# Side-chain recognition between a nanobody and a phage protein

The target is a phage protein with the sequence: MKLPTLDELRQQCRIDTEHEDDILLGYLSAAKEKASNYLNRTLYEENVPNDDPNGIEITPVIKLALMLAVGFWYDTRELKKIPQGFYELLSDYRISPMRAK

The starting nanobody, numbered sequentially along its chain, is: QVQLVESGGGSVQPGGSLRLSCVVSGYTFSVRAMGWFRQVPGKGLEWVSGILWRSGNTYYADSVKGRFTISQDNAKNTVYLQMNSLKPEDTAMYYCAAYVFEPEPNDLYFYWGKGTQVTVSS

All structures and effects described here are computed predictions, and none has been confirmed by experiment.

1. Mutating the binder from D to F at position 107 and L to I at position 108 is predicted to destabilize the complex greatly. In the parent, these CDR3 residues form a salt bridge with target K81 and rest on target F72, respectively. The variant cannot be placed reliably, so its contacts are unknown.

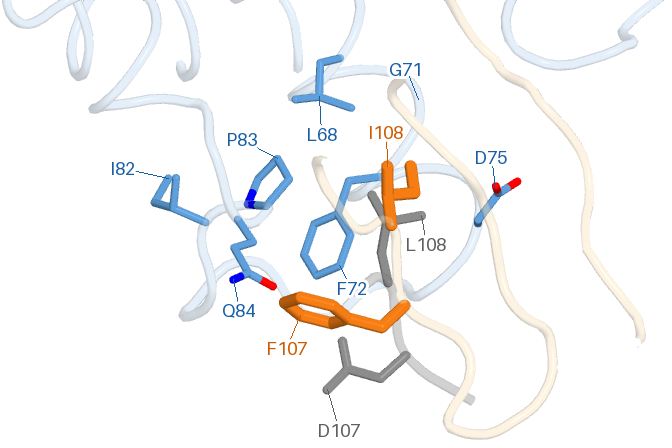
D to F at 107 and L to I at 108 near target F72 and Q84, with old side chains gray, new ones orange and target residues blue. Dashes in these pictures mark polar contacts in a single prediction; only those that persist from model to model count as bonds in the text.

2. N to F at position 57 with Y to I at position 99 is predicted to stabilize the complex, and this variant becomes the parent. In CDR2, N57 only grazes target Q11, whereas F57 lies against E8, Q11 and M67. In CDR3, I99 meets target L89 but gives up the tyrosine's contacts, including hydrogen bonds to the target backbone at Q84 and F86. The surface covered by the new ring may outweigh that loss.

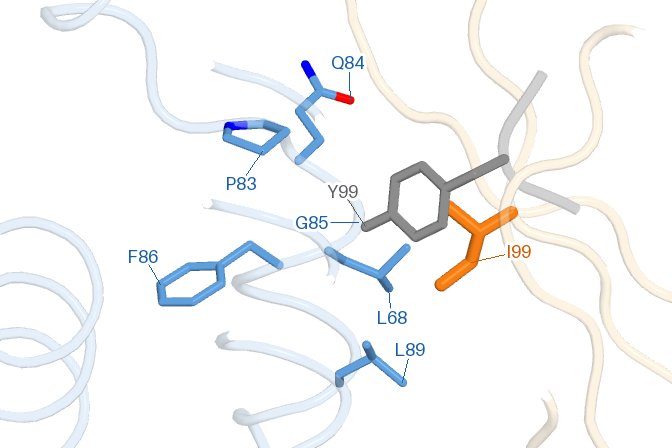
Y to I at 99, with target L68, Q84, G85 and L89.

3. L to P at position 52 and F to Y at position 110 bring a large predicted destabilization. The parent's L52 sits on target L64, M67 and L68, and its F110 on target G85, E88 and L89. No dependable arrangement emerges for the variant, though proline could plausibly distort CDR2.

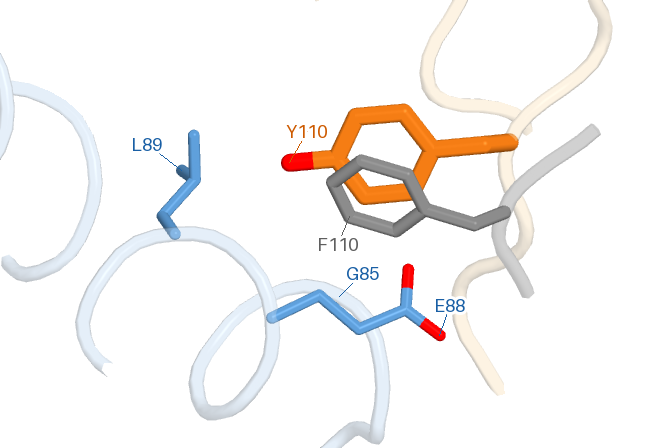
F to Y at 110, with target G85, E88 and L89.

4. With R to K at position 32 and S to L at position 55, the complex is predicted to be far less stable. In the parent, R32 of CDR1 pairs with target D75, and S55 hydrogen-bonds to target Q12. The variant's placement is too uncertain to show what becomes of either link.

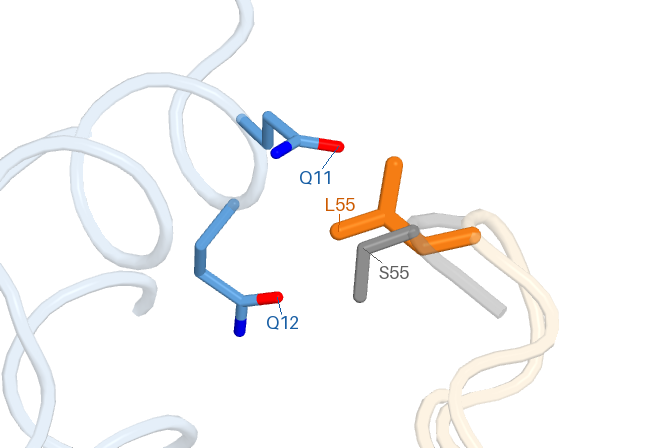
S to L at 55, with target Q11 and Q12.

5. R to N at position 54 and F to R at position 110 are predicted to stabilize the complex, and both are carried forward. Binder R54 holds a positive charge near target R14, while N54 makes a backbone hydrogen bond to that residue. Binder R110 trades the ring's broader packing for hydrogen bonds with the acidic target E88. Better charge matching at either site may explain the gain.

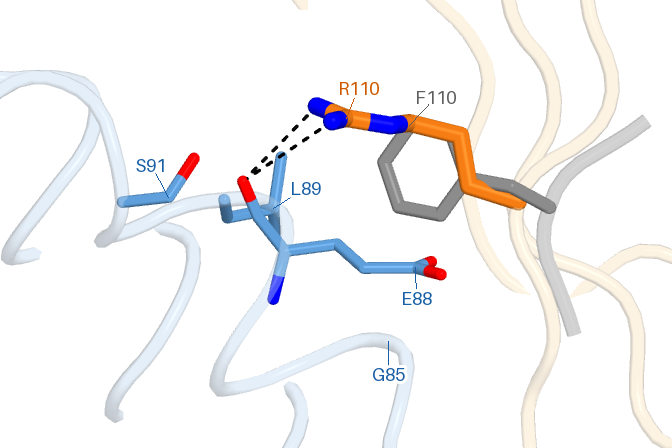
F to R at 110, with target G85, E88 and L89.

6. The variant with I to Y at position 99 and Y to K at position 109 is predicted to stabilize the complex and becomes the parent. The restored Y99 covers target L68, G85 and L89, as I99 does by this stage. Binder Y109 only skims target Q84 and E88, and K109 has no lasting partner. These contacts explain little, although elsewhere binder A33 now reaches target L68 and binder N106 reaches target F72.

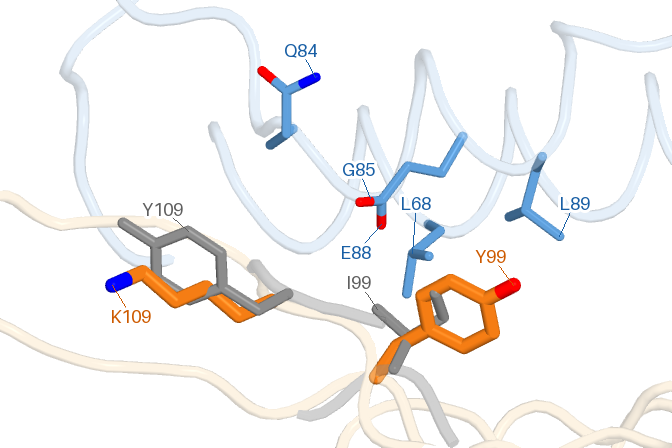
I to Y at 99 and Y to K at 109, with target L68, Q84, E88 and L89.

7. R to K at position 32 plus D to Q at position 107 is predicted to destabilize the complex, so the parent stays. Binder K32 preserves the salt bridge to target D75. Binder Q107, however, loses the aspartate's bridge to target K81 and its hydrogen bond to the Q84 backbone, making it the likelier cause.

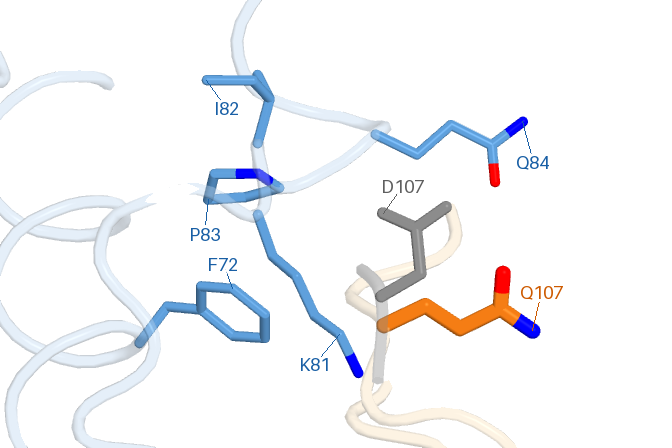
D to Q at 107, with target F72, K81 and Q84.

8. Predicted stability falls with N to H at position 54 and N to G at position 106. Binder H54 scarcely reaches target R14, which N54 holds by packing and a hydrogen bond. Glycine removes a side chain that lies on target F72 and T76 and hydrogen-bonds to E78. Either loss could matter.

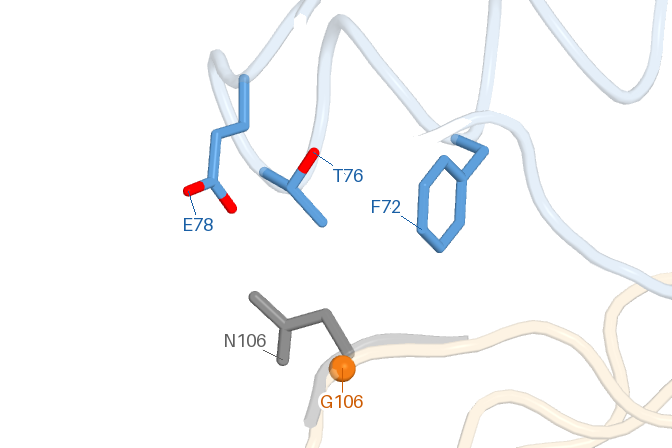
N to G at 106, with target F72, T76 and E78.

9. R to M at position 32 and L to M at position 52 are predicted to destabilize the complex severely. Binder M52 keeps the leucine's contacts and adds target Q12. Binder M32 settles on target G71 and F72 but cannot form the salt bridge to D75, suggesting that nonpolar contact is a poor substitute for this charge pair.

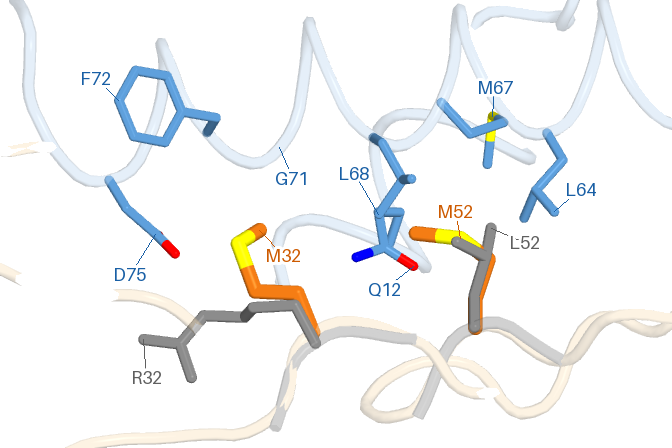
R to M at 32 and L to M at 52, with target L64, M67, L68, F72 and D75.

10. S to T at position 55 with L to F at position 108 is predicted to destabilize the complex. Binder T55 loses the serine's hydrogen bond to target Q12. Binder F108 retains the leucine's contacts and adds target F86, but neighbouring D107 loses its bridge to target K81. The extra packing apparently fails to repay the lost polar links.

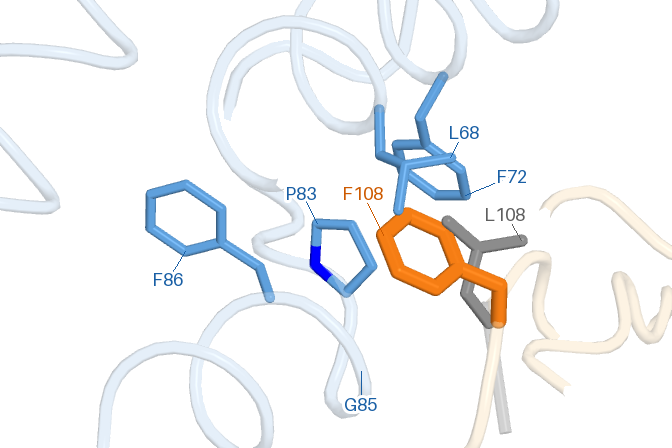
L to F at 108, with target L68, F72, P83 and F86.

11. Mutating G to S at position 50 and Y to W at position 99 lowers predicted stability. Binder S50 makes fuller contact with target L64, and W99 adds a hydrogen bond to the target backbone at G85. Yet binder L108 leaves target F72 and the bridge from D107 to target K81 breaks, perhaps because the added bulk shifts CDR3.

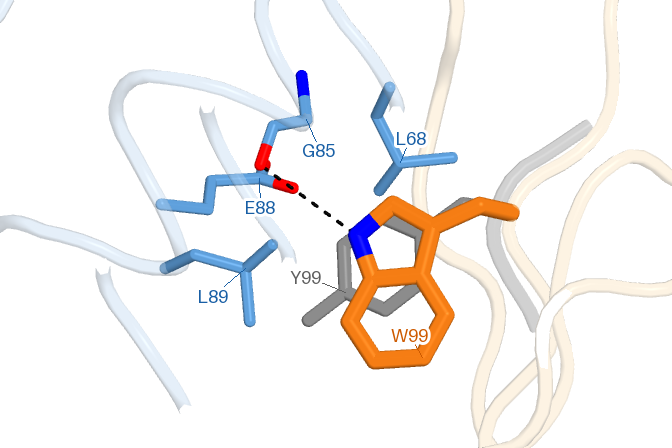
Y to W at 99, with target L68, G85 and L89.

12. A large destabilization is predicted for S to Y at position 55 with R to F at position 110. Binder Y55 stays on target Q11 without bonding to Q12, and binder F110 turns to target Q84, forfeiting the arginine's salt bridge with E88. The bridge to target K81 also disappears, so several polar losses probably add up.

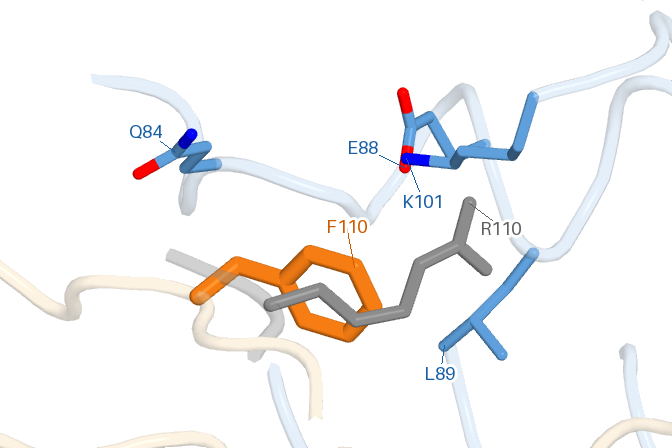
R to F at 110, with target Q84, E88 and L89.

13. S to L at position 55 and D to Q at position 107 are predicted to destabilize the complex strongly. Leucine touches target Q11 and Q12 but has no hydroxyl to bond with, and nearby binder F57 loses target Q11 and M67. Binder Q107 again lacks the links to target K81 and Q84. The larger penalty than in variant 7 suggests that leucine adds its own cost.

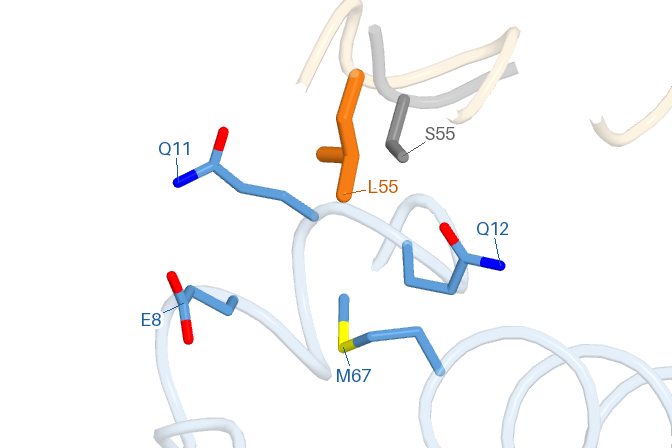
S to L at 55, with target Q11, Q12 and M67.

14. N to R at position 106 with D to L at position 107 sharply reduces predicted stability. Binder R106 gains a salt bridge to target E78 but leaves F72, while binder L107 gives up target K81 and Q84. The new charge pair seems unable to replace what is lost.

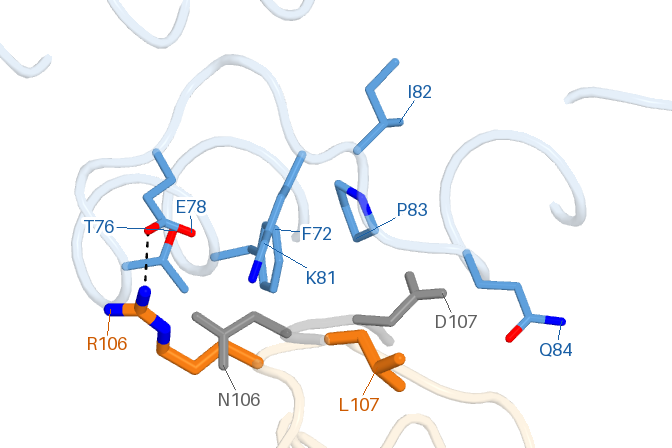
N to R at 106 and D to L at 107, with target F72, E78, K81 and Q84.

15. Y to N at position 59 and R to E at position 110 are predicted to destabilize the complex greatly. The parent's Y59 spans target P60, K63 and L64, and its R110 pairs with target E88. Lost packing and charge repulsion are plausible causes, but the variant yields no trustworthy structure to show them.

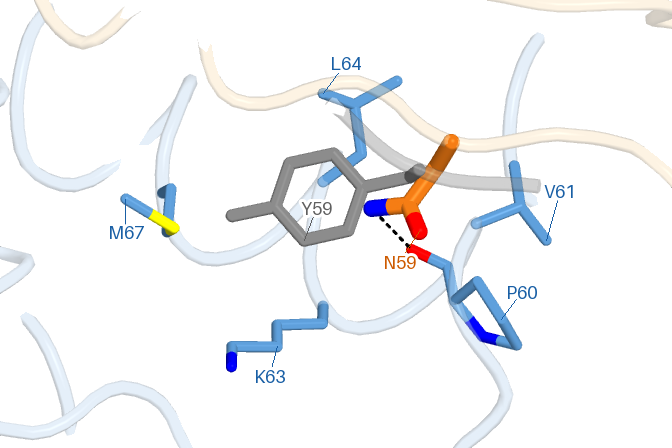
Y to N at 59, with target P60, K63 and L64.

16. For S to T at position 55 with F to I at position 101, the prediction is a much less stable complex. Threonine again misses the bond to target Q12, despite its hydroxyl. Binder I101 keeps target F72 but loses T76, binder N106 loses both, and the bridge to target K81 opens. The F101 ring may therefore help support CDR3.

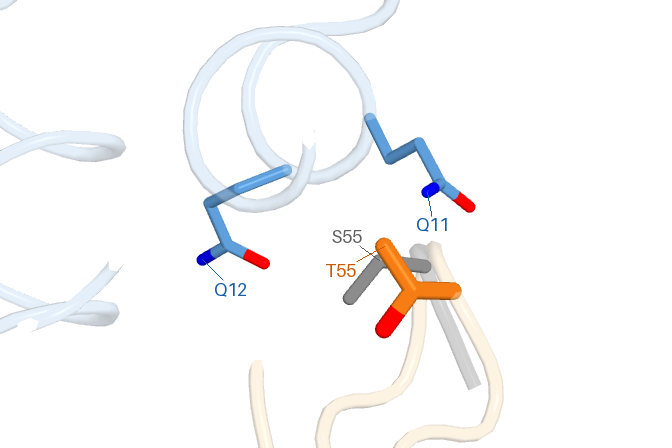
S to T at 55, with target Q11 and Q12.

17. F to I at position 57 and Y to S at position 99 are predicted to destabilize the complex severely. Binder I57 retains target E8 but not Q11 or M67. Binder S99 merely brushes target L68, leaving G85 and L89, and the bridge to K81 is lost too. Both replacements appear too small for the surfaces the rings cover.

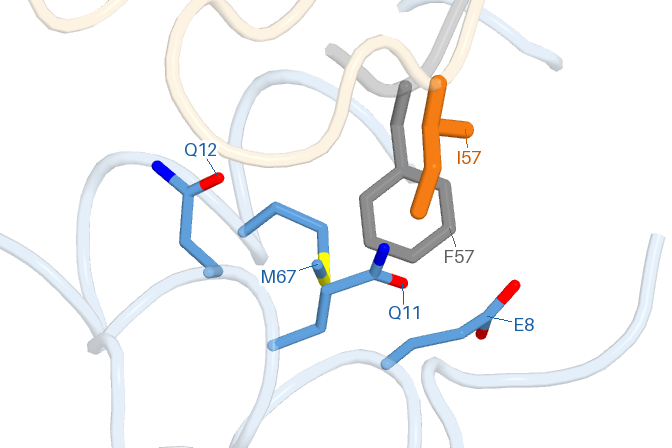
F to I at 57, with target E8, Q11 and M67.

18. F to L at position 57 with R to D at position 110 gives a large predicted destabilization. Like isoleucine, leucine keeps only target E8 of the ring's partners. Binder D110 puts a negative charge beside target E88, probably turning attraction into repulsion.

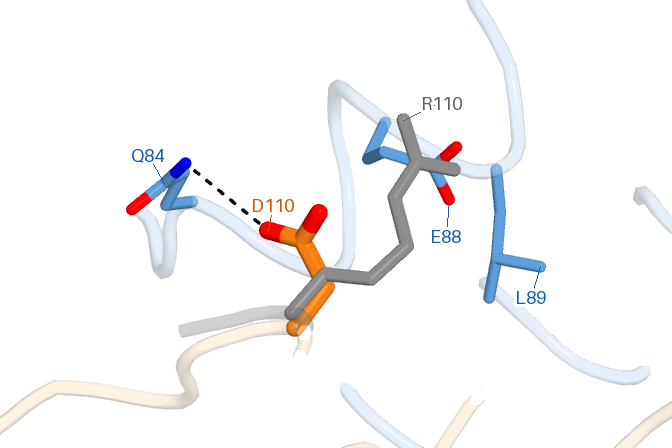
R to D at 110, with target Q84, E88 and L89.

19. L to I at position 52 and S to W at position 55 are predicted to destabilize the complex strongly. Binder I52 exchanges target L68 for Q12, and binder W55 reaches target R14 but loses the bond to Q12. Binder Y99 and L108 also lose target L68 and F72, respectively, hinting that altered shapes in CDR2 disturb the fit of CDR3.

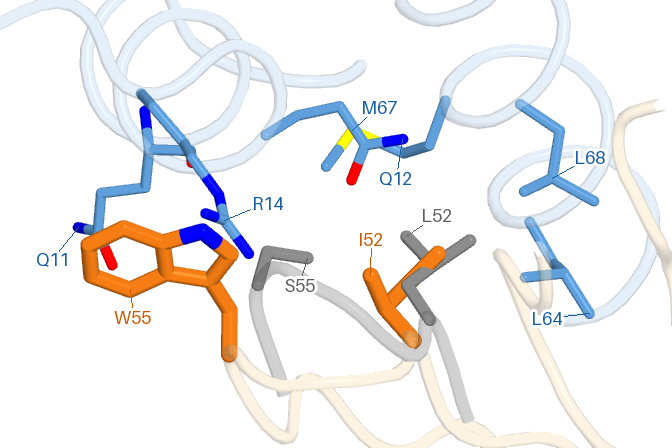
L to I at 52 and S to W at 55, with target Q11, Q12, R14 and L68.

The best design is variant 6, predicted to form a far more stable complex than the starting nanobody, with a confidently modelled interface. It carries R to N at position 54, N to F at position 57, Y to K at position 109 and F to R at position 110.

Its sequence is: QVQLVESGGGSVQPGGSLRLSCVVSGYTFSVRAMGWFRQVPGKGLEWVSGILWNSGFTYYADSVKGRFTISQDNAKNTVYLQMNSLKPEDTAMYYCAAYVFEPEPNDLKRYWGKGTQVTVSS

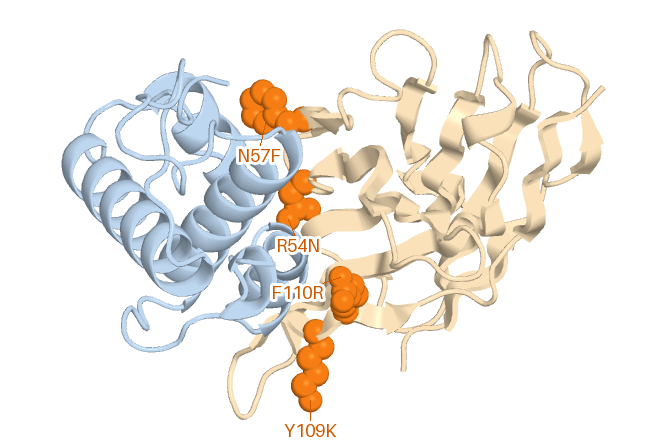
The final complex, with the target pale blue, the binder pale orange and side chains that differ from the start as orange spheres.

Because the mutations come in pairs, preferences at single positions are inferences. The predictions favor a binder that answers the target's charges: a positive side chain at 32 for target D75, aspartate at 107 for target K81 and arginine at 110 for target E88. They favor leucines at 52 and 108 over the target's nonpolar L64, M67, L68 and F72, surrounded by the binder's aromatic W47, F57, Y59, Y99 and F101. Compact polar residues complete the fit, with binder N54, S55 and N106 meeting target R14, Q12 and E78, respectively.

The predictions disfavor like charges beside target R14 or E88, neutral residues at binder positions 32 and 107, smaller replacements for the rings of the final interface, and larger replacements for S55. Added bulk at 99 or 108 also looks unhelpful when its new contacts come at the expense of the salt bridge to target K81.